Researcher: The surface this nanobody covers is a strand and a neighbouring helix of a DUF982 domain-containing protein from Chelativorans.

The target is: MKEKRWSEKVSVQGEGDIIFDIVSVRQAAEFLILHWPEAHSGSWKHVHAQTACLDVLEGKRDAEDARRAFLEAAEEAGILSS

The starting nanobody is: EVQLVESGGGLVQAGGFLRLSCELRGSTSGLGVMAWFRQAPGKEREFVAGMDPLTAYAEFVKGRFTISRDNAKSTVYLQMSSLKPEDTAIYFCARAARLGSYSSESSYDYWGRGTQVTVSS

The two are predicted to dock like this:
């Protein structure tokens, strides 16, 4: 299955004290669907990030575009970890 | 019969490095979801790191450990660096065919016997 790795990992906080390192578009798509905080689920940025990831997995977009969309959604949801 | 065999533990000075290995034997379905847990004397067993499809770490790891896998060898690794005395524990490898919660012991159906890591100050 296609990974579509991007240049720099993005670390995000999941439930509890768990930090997820996202290094590919496939991993980002999984996190957006299965681990997104409910309070921000379905927001424009959340949906946009999912769409960007799908476009990359279909070969229509560059992985870095999905990374940018994922970062913006994660920032809105307050889950970025440094 | 499915078996998890850990290795690579030992005694190391603070600031040191260790690489733990966990070989999955007897499975026809591959590694699946793999994780490392640890248990210090007198404490509850706690999640350290897990992988697939996502890579996840307990917050206390703070970038010091890296989990990885080699599917051809059916092996998962934990590369440990900047080790501290508080990392002293028995480290266990765990496996699940399908993901539940990464950090919950009940998500994992097979466990290794553990390998001792001792970090001296």
């Amino acid at each position: 299955m296609k990974e579509k790795r991007w240049s720099e990992k993005v670390s995000v906080q999941g439930e509890g004290d768990i930090i997820f390192d996202i290094v590919s578009v496939r991993q980002a798509a999984e996190f957006l669907i299965l681990h997104w905080p409910e309070a921000h689920s379905g927001s424009w940025k959340h949906v946009h990030a999912q769409t960007a990831c799908l476009d990359v997995l279909e070969g229509k977009r560059d992985a870095e575009d999905a990374r940018r969309a994922f970062l913006e959604a994660a920032e809105e949801a307050g889950i970025l970890s440094s | 019969e499915v078996q998890l065999v850990e290795s690579g533990g030992g005694l190391v000075q603070a600031g040191g490095f260790l690489r733990l290995s966990c070989e999955l034997r007897g499975s026809t379905s591959g590694l699946g979801v793999m994780a490392w847990f640890r248990q210090a004397p007198g404490k509850e067993r706690e999640f350290v790191a897990g992988m697939d499809p996502l890579t996840a770490y307990a917050e206390f790891v703070k970038g010091r450990f890296t989990i990885s896998r080699d599917n051809a060898k059916s092996t998962v690794y934990l590369q440990m660096s900047s080790l501290k005395p508080e990392d002293t524990a028995i480290y266990f490898c765990a496996r699940a065919a399908r993901l539940g919660s990464y950090s919950s012991e009940s998500s994992y159906d097979y466990w290794g016997r553990g390998t001792q890591v001792t970090v001296s100050s």

How does it sit there?

Modeller: Every structure and binding effect here is a computational prediction, not a measurement. Numbering runs sequentially along each chain, not by an antibody scheme. The binder's CDR2 hydrogen-bonds backbone to backbone with target Asp17, Ile19 and Asp21 and reaches the helix, while CDR3 and framework Phe47 cover target Ile18 and Phe20. Each mutant is compared with the best design so far, the template.

Researcher: Binder Tyr57, in CDR2, makes the backbone bond with target Ile19 and rests against Asp21. Does binding rise after Tyr57→Ile?

Modeller: No, it is predicted to fall, and the mutant has no reliable placement on the target. Isoleucine suits strands, but may not replace the ring's contact.

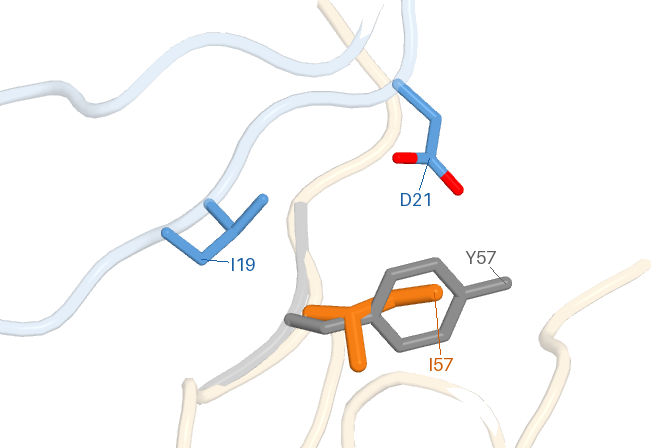
Tyr57→Ile on the template's pose near target Ile19 and Asp21, with the old side chain gray, the new one orange and target residues blue. Each close-up shows one of several predicted models, with close polar atoms joined by dashes; the description keeps to bonds found in a majority of the models.

Researcher: In CDR2, Leu54 touches target Phe20, Gln27, Glu30, Phe31 and His35, and Thr55 makes the backbone bond with Asp21. Any benefit from Leu54→Lys/Thr55→Pro?

Modeller: None; the pair is a predicted liability, and the pose becomes uncertain. Lysine brings charge to a partly aromatic pocket, and proline lacks the backbone NH used in strand pairing. Either could be responsible.

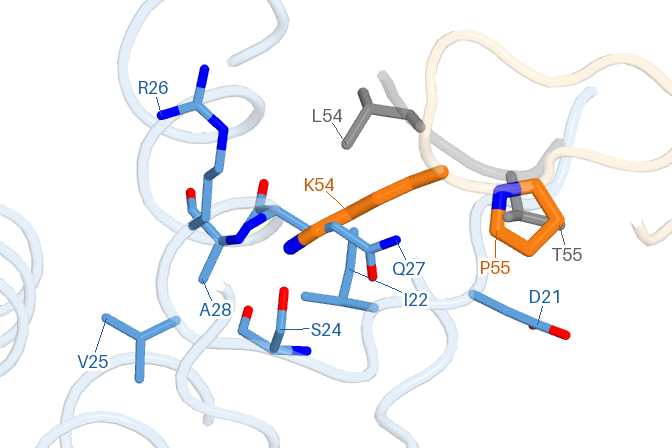
Leu54→Lys/Thr55→Pro on the template's pose, near target Asp21, Ile22 and Gln27.

Researcher: Say whether Tyr57→Asn, replacing the ring beside target Asp21 with a small amide, raises binding.

Modeller: It doesn't; it lowers predicted binding and leaves no dependable pose. Polarity alone seems a poor substitute for tyrosine.

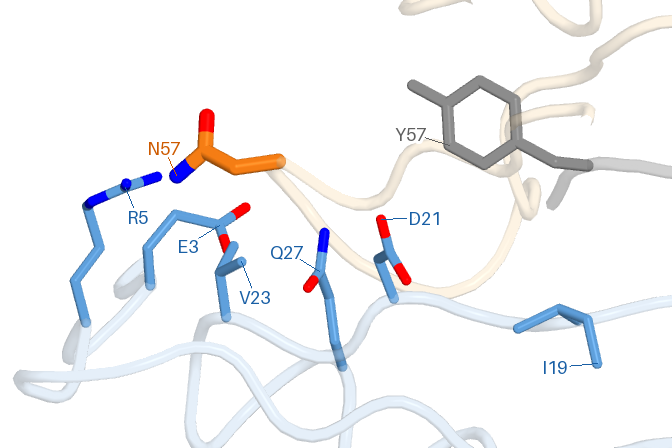
Tyr57→Asn on the template's pose, near target Ile19, Asp21 and Val23.

Researcher: How would Tyr57→Phe, which keeps that ring but drops its hydroxyl, change engagement?

Modeller: It weakens predicted engagement, and the placement is unclear. The hydroxyl may matter, though the starting contacts show no hydrogen bond from it.

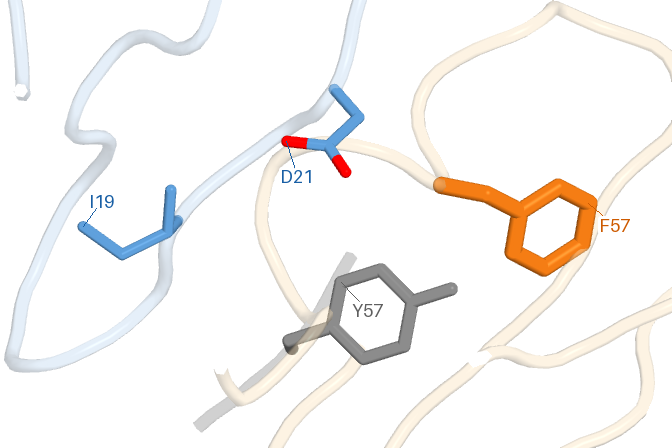
Tyr57→Phe on the template's pose, with target Ile19 and Asp21.

Researcher: Is Tyr57→Met, a flexible nonpolar chain at the same spot by target Ile19 and Asp21, predicted to strengthen or weaken binding?

Modeller: To weaken it, with no settled binding mode. Methionine may lack both the flat face and the polar tip of tyrosine.

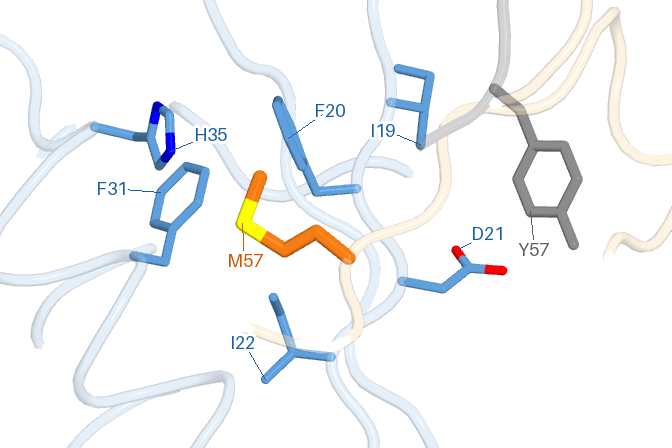
Tyr57→Met on the template's pose, near target Ile19, Phe20 and Asp21.

Researcher: Is Tyr57→Val, a short branched side chain next to target Asp21, an improvement over the template?

Modeller: No, it's a predicted step backward, again without a trustworthy pose. As with isoleucine, a preference for strands apparently isn't enough.

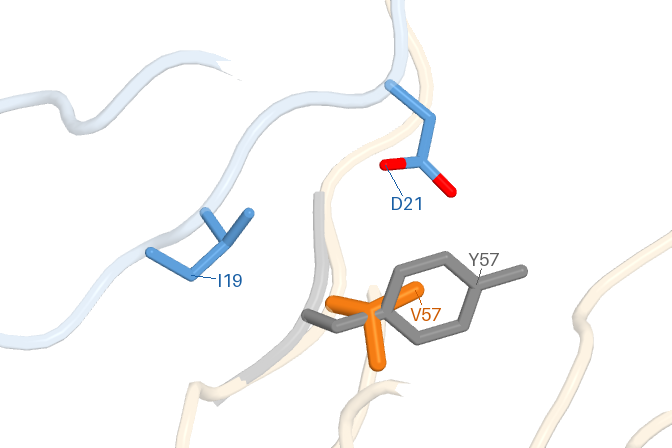
Tyr57→Val on the template's pose, with target Ile19 and Asp21.

Researcher: Ser103, in CDR3, touches target Ile18, while Tyr57 lies along Ile19 and Asp21. Determine whether binding rises after Tyr57→Phe/Ser103→Phe.

Modeller: No, it falls in the prediction, and the docking is uncertain. Tyr57→Phe is unfavorable alone, so this says little about position 103 except that phenylalanine doesn't rescue it.

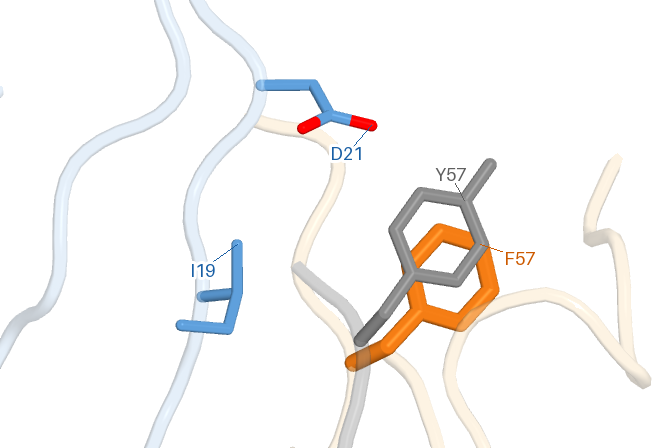
The Tyr57→Phe substitution of this mutant, with target Ile19 and Asp21.

Researcher: Any benefit from Thr55→Glu, where the binder's backbone bonds to target Asp21?

Modeller: None; it's a predicted liability, and no pose stands out. A carboxylate near Asp21 could be repelled, and threonine's branching may help keep the backbone extended.

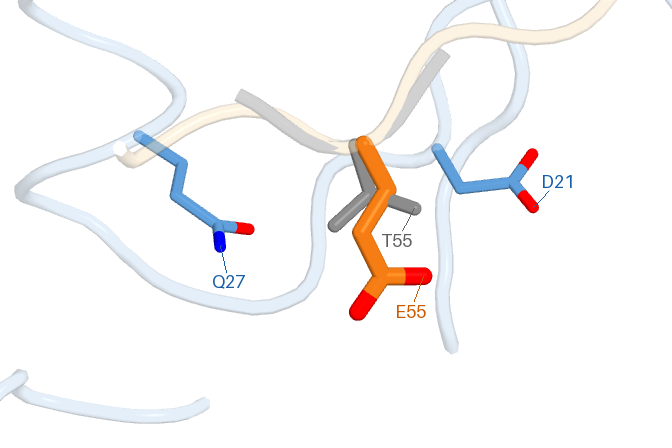
Thr55→Glu with target Asp21 and Gln27.

Researcher: Ala56, in CDR2, sits against target Phe20. Say whether Ala56→Ile raises binding.

Modeller: It doesn't; predicted binding drops, and the binder can't be placed reliably. There may be little room for more than a methyl group.

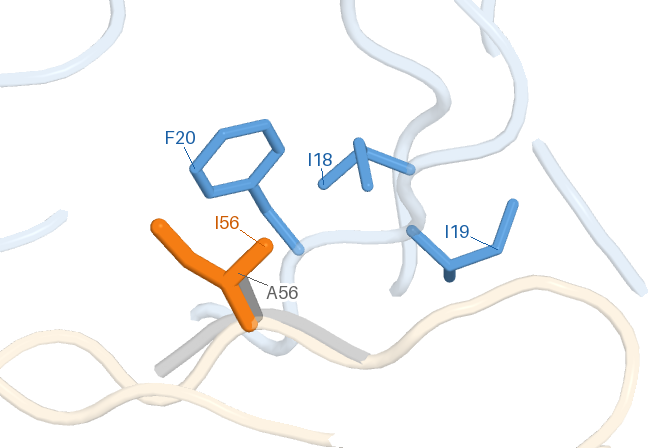
Ala56→Ile on the template's pose, with target Ile18, Ile19 and Phe20.

Researcher: Leu54 fills the pocket around target Phe20 and Phe31, and Tyr57 flanks Asp21. How would Leu54→Val/Tyr57→Lys change engagement?

Modeller: It weakens modelled engagement and leaves the pose in doubt. Valine may be too short for the pocket, and any attraction between lysine and Asp21 seems insufficient, but the effects can't be separated.

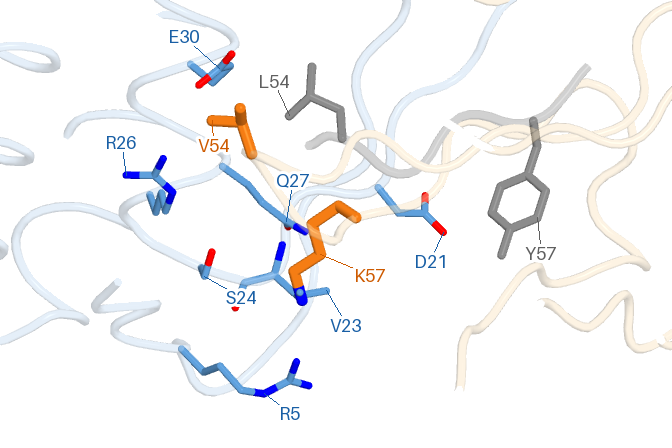
Leu54→Val/Tyr57→Lys on the template's pose, near target Asp21, Gln27 and Glu30.

Researcher: Is Tyr57→Ser, offering a hydroxyl without a ring by target Asp21, predicted to strengthen or weaken binding?

Modeller: To weaken it, with no clear placement. Together with phenylalanine, this suggests that neither ring nor hydroxyl suffices alone.

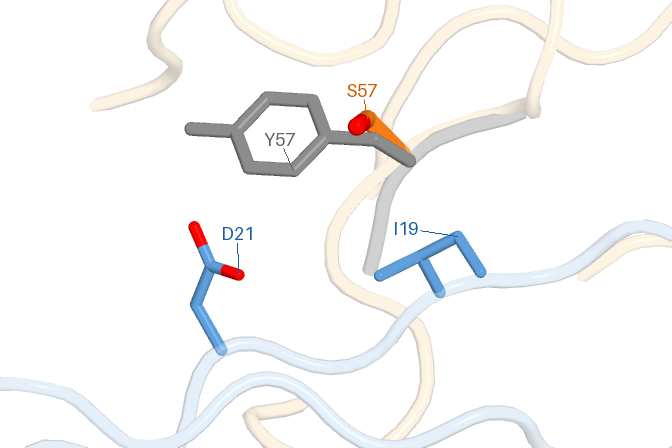
Tyr57→Ser on the template's pose, with target Ile19 and Asp21.

Researcher: Pro53, in CDR2, touches Glu30 on the target helix. Is Pro53→Ile an improvement over the template?

Modeller: Yes, a predicted improvement, and it becomes the template. Ile53 lies against target Arg26 and Glu30, and its backbone hydrogen-bonds to Gln27. Removing proline's ring frees the backbone, and isoleucine can cover the nonpolar stems of those charged residues. That plausibly outweighs binder Asp52 nearing the like-charged Glu30, and binder Glu59 losing its packing against Asp17.

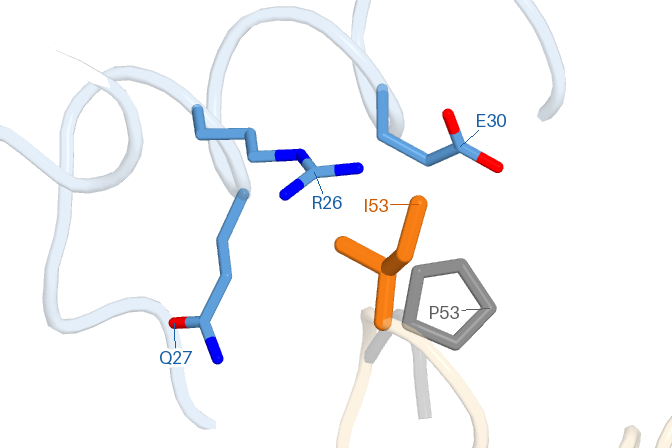
Pro53→Ile with target Arg26, Gln27 and Glu30.

Researcher: Ala56 still touches target Phe20, and Tyr57 keeps its backbone bond with Ile19. Does binding rise after Ala56→His/Tyr57→Gly?

Modeller: No, it is predicted to fall sharply, with no credible pose. Histidine could crowd Phe20 and glycine could loosen the paired strand, but neither is isolated here.

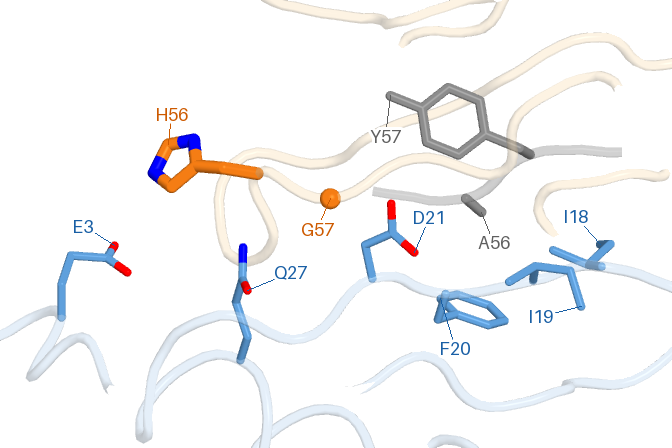
Ala56→His/Tyr57→Gly on the template's pose, near target Ile18, Ile19 and Phe20.

Researcher: Any benefit from Leu54→Ile, in the pocket lined by target Phe20, Gln27, Glu30, Phe31 and His35?

Modeller: None; it's a large predicted liability, and the placement is unresolved. These side chains are isomers, so shape is the likely cause: isoleucine branches nearer the backbone, as valine does.

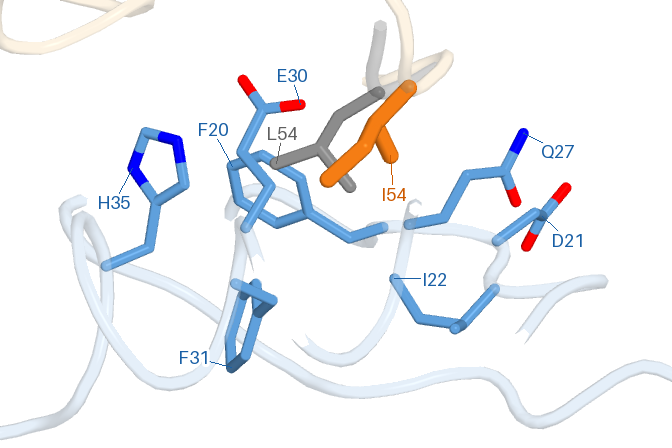
Leu54→Ile with target Phe20, Gln27, Glu30, Phe31 and His35.

Researcher: Tyr102, in CDR3, leans on target Phe20. Say whether Tyr102→Phe raises binding.

Modeller: It doesn't; it lowers predicted binding. Phe102 still meets Phe20, so the contacts don't explain the loss.

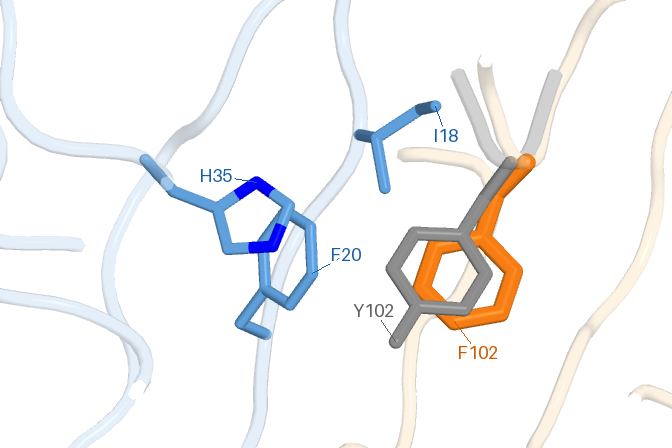
Tyr102→Phe with target Ile18, Phe20 and His35.

Researcher: Val33, in CDR1, has no consistent target contact, and Ser103 touches target Ile18. How would Val33→Arg/Ser103→Ile change engagement?

Modeller: It strengthens predicted engagement, and both substitutions enter the template. Arg33 makes no lasting contact either, while Ile103 touches target Glu15 as well as Ile18. Binder Ala56 now reaches Ile18, and Ser101 hydrogen-bonds to Glu15. Binder Glu59 loses its backbone bond with target Asp17 but also escapes that like charge. Better nonpolar cover of Ile18 is a plausible reason, though neither substitution can take sole credit.

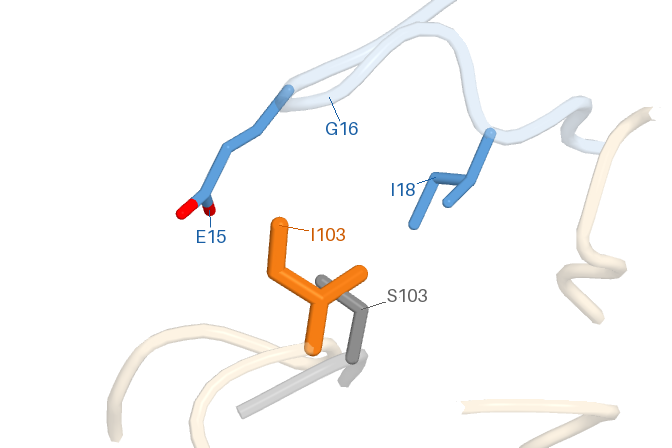
The Ser103→Ile substitution of this mutant, with target Glu15, Gly16 and Ile18.

Researcher: Ala58, in CDR2, only grazes target Ile18, and Ile103 contacts Glu15 and Ile18. Is Ala58→Ser/Ile103→Trp predicted to strengthen or weaken binding?

Modeller: To weaken it greatly. Ser58 brushes target Asp17 and Ile18, and Trp103 keeps isoleucine's partners. However, binder Ala56 and Tyr102 lose Ile18, and the Ser101 bond to Glu15 goes. Binder Lys62 meets Ile19, and Glu59 returns to Asp17, with both the backbone bond and the like charge. The bulky indole may displace its neighbours, although serine could contribute.

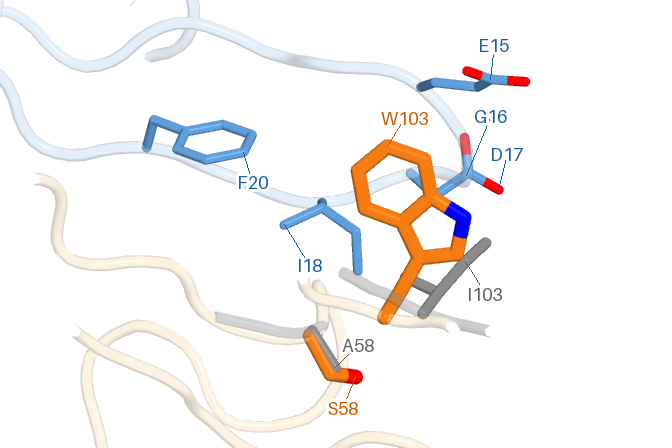
Ala58→Ser/Ile103→Trp with target Glu15, Asp17, Ile18 and Phe20.

Researcher: Leu99, in CDR3, has no regular contact with the target. Is Leu99→Gly an improvement over the template?

Modeller: Yes, a predicted improvement, and it is carried forward. Gly99 has no regular contact either, so the effect is presumably indirect. Glycine may let CDR3 adopt a more favorable bend.

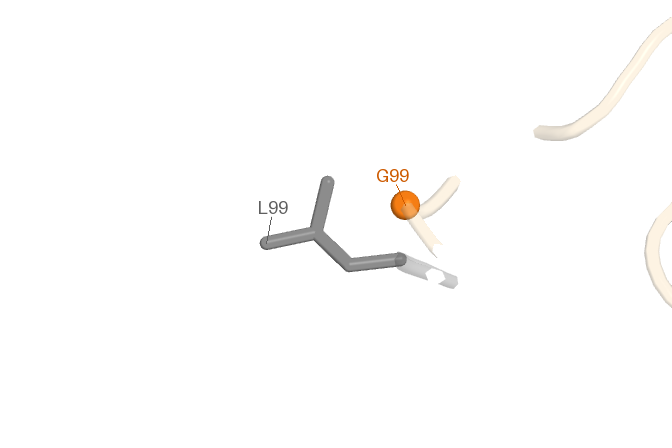
Leu99→Gly, with no target residue close enough to be drawn.

Researcher: Tyr102 now touches target Ile18, Phe20 and His35. Determine whether binding rises after Tyr102→Phe in this template.

Modeller: No, predicted binding stays about flat, so the template keeps tyrosine. Phe102 has the same partners, while binder Ile53 loses its contact with Glu30. Since this substitution is unfavorable in the earlier template, the hydroxyl's value seems to depend on its surroundings.

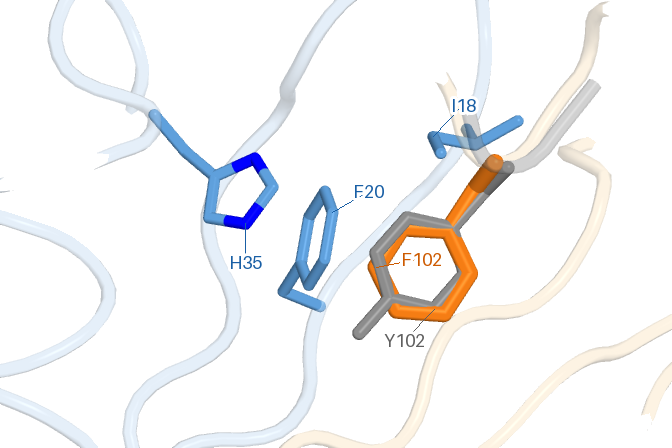
Tyr102→Phe in the updated template, with target Ile18, Phe20 and His35.

Researcher: Which design comes out best overall?

Modeller: The one carrying Val33→Arg/Pro53→Ile/Leu99→Gly/Ser103→Ile. It is predicted to bind far better than the start, with moderate confidence in the modelled interface.

Its sequence is: EVQLVESGGGLVQAGGFLRLSCELRGSTSGLGRMAWFRQAPGKEREFVAGMDILTAYAEFVKGRFTISRDNAKSTVYLQMSSLKPEDTAIYFCARAARGGSYISESSYDYWGRGTQVTVSS

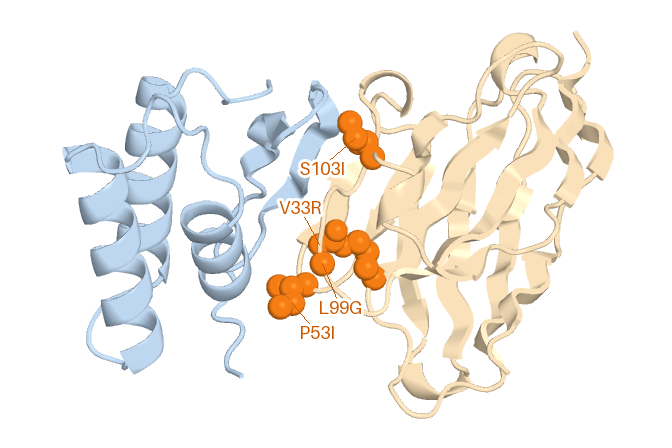
The whole final complex, with the target pale blue, the binder pale orange and side chains that differ from the start as orange spheres.

Researcher: What does this target want from a binder?

Modeller: The predictions favor a CDR2 paired with the target strand, Thr55 to Asp21 and Tyr57 to Ile19. They favor leucine specifically at binder position 54, between target Phe20 and the helix, and isoleucine at 53, against Arg26 and Glu30. Position 56 does best as a small alanine, and 57 as tyrosine, which no replacement tried matches.

They also favor nonpolar cover for target Ile18 and Phe20, supplied by binder Phe47, Ala56, an aromatic ring at 102 and Ile103, with Ser101 bonding to target Glu15. Glycine at 99 appears to help indirectly, while Arg33's contribution is unknown.

They argue against branching near the backbone at binder position 54, an acid at 55, bulk at 56 and any loss of Tyr57. Lysine at 54, proline at 55 and tryptophan at 103 are also suspect, though each appears only alongside another substitution.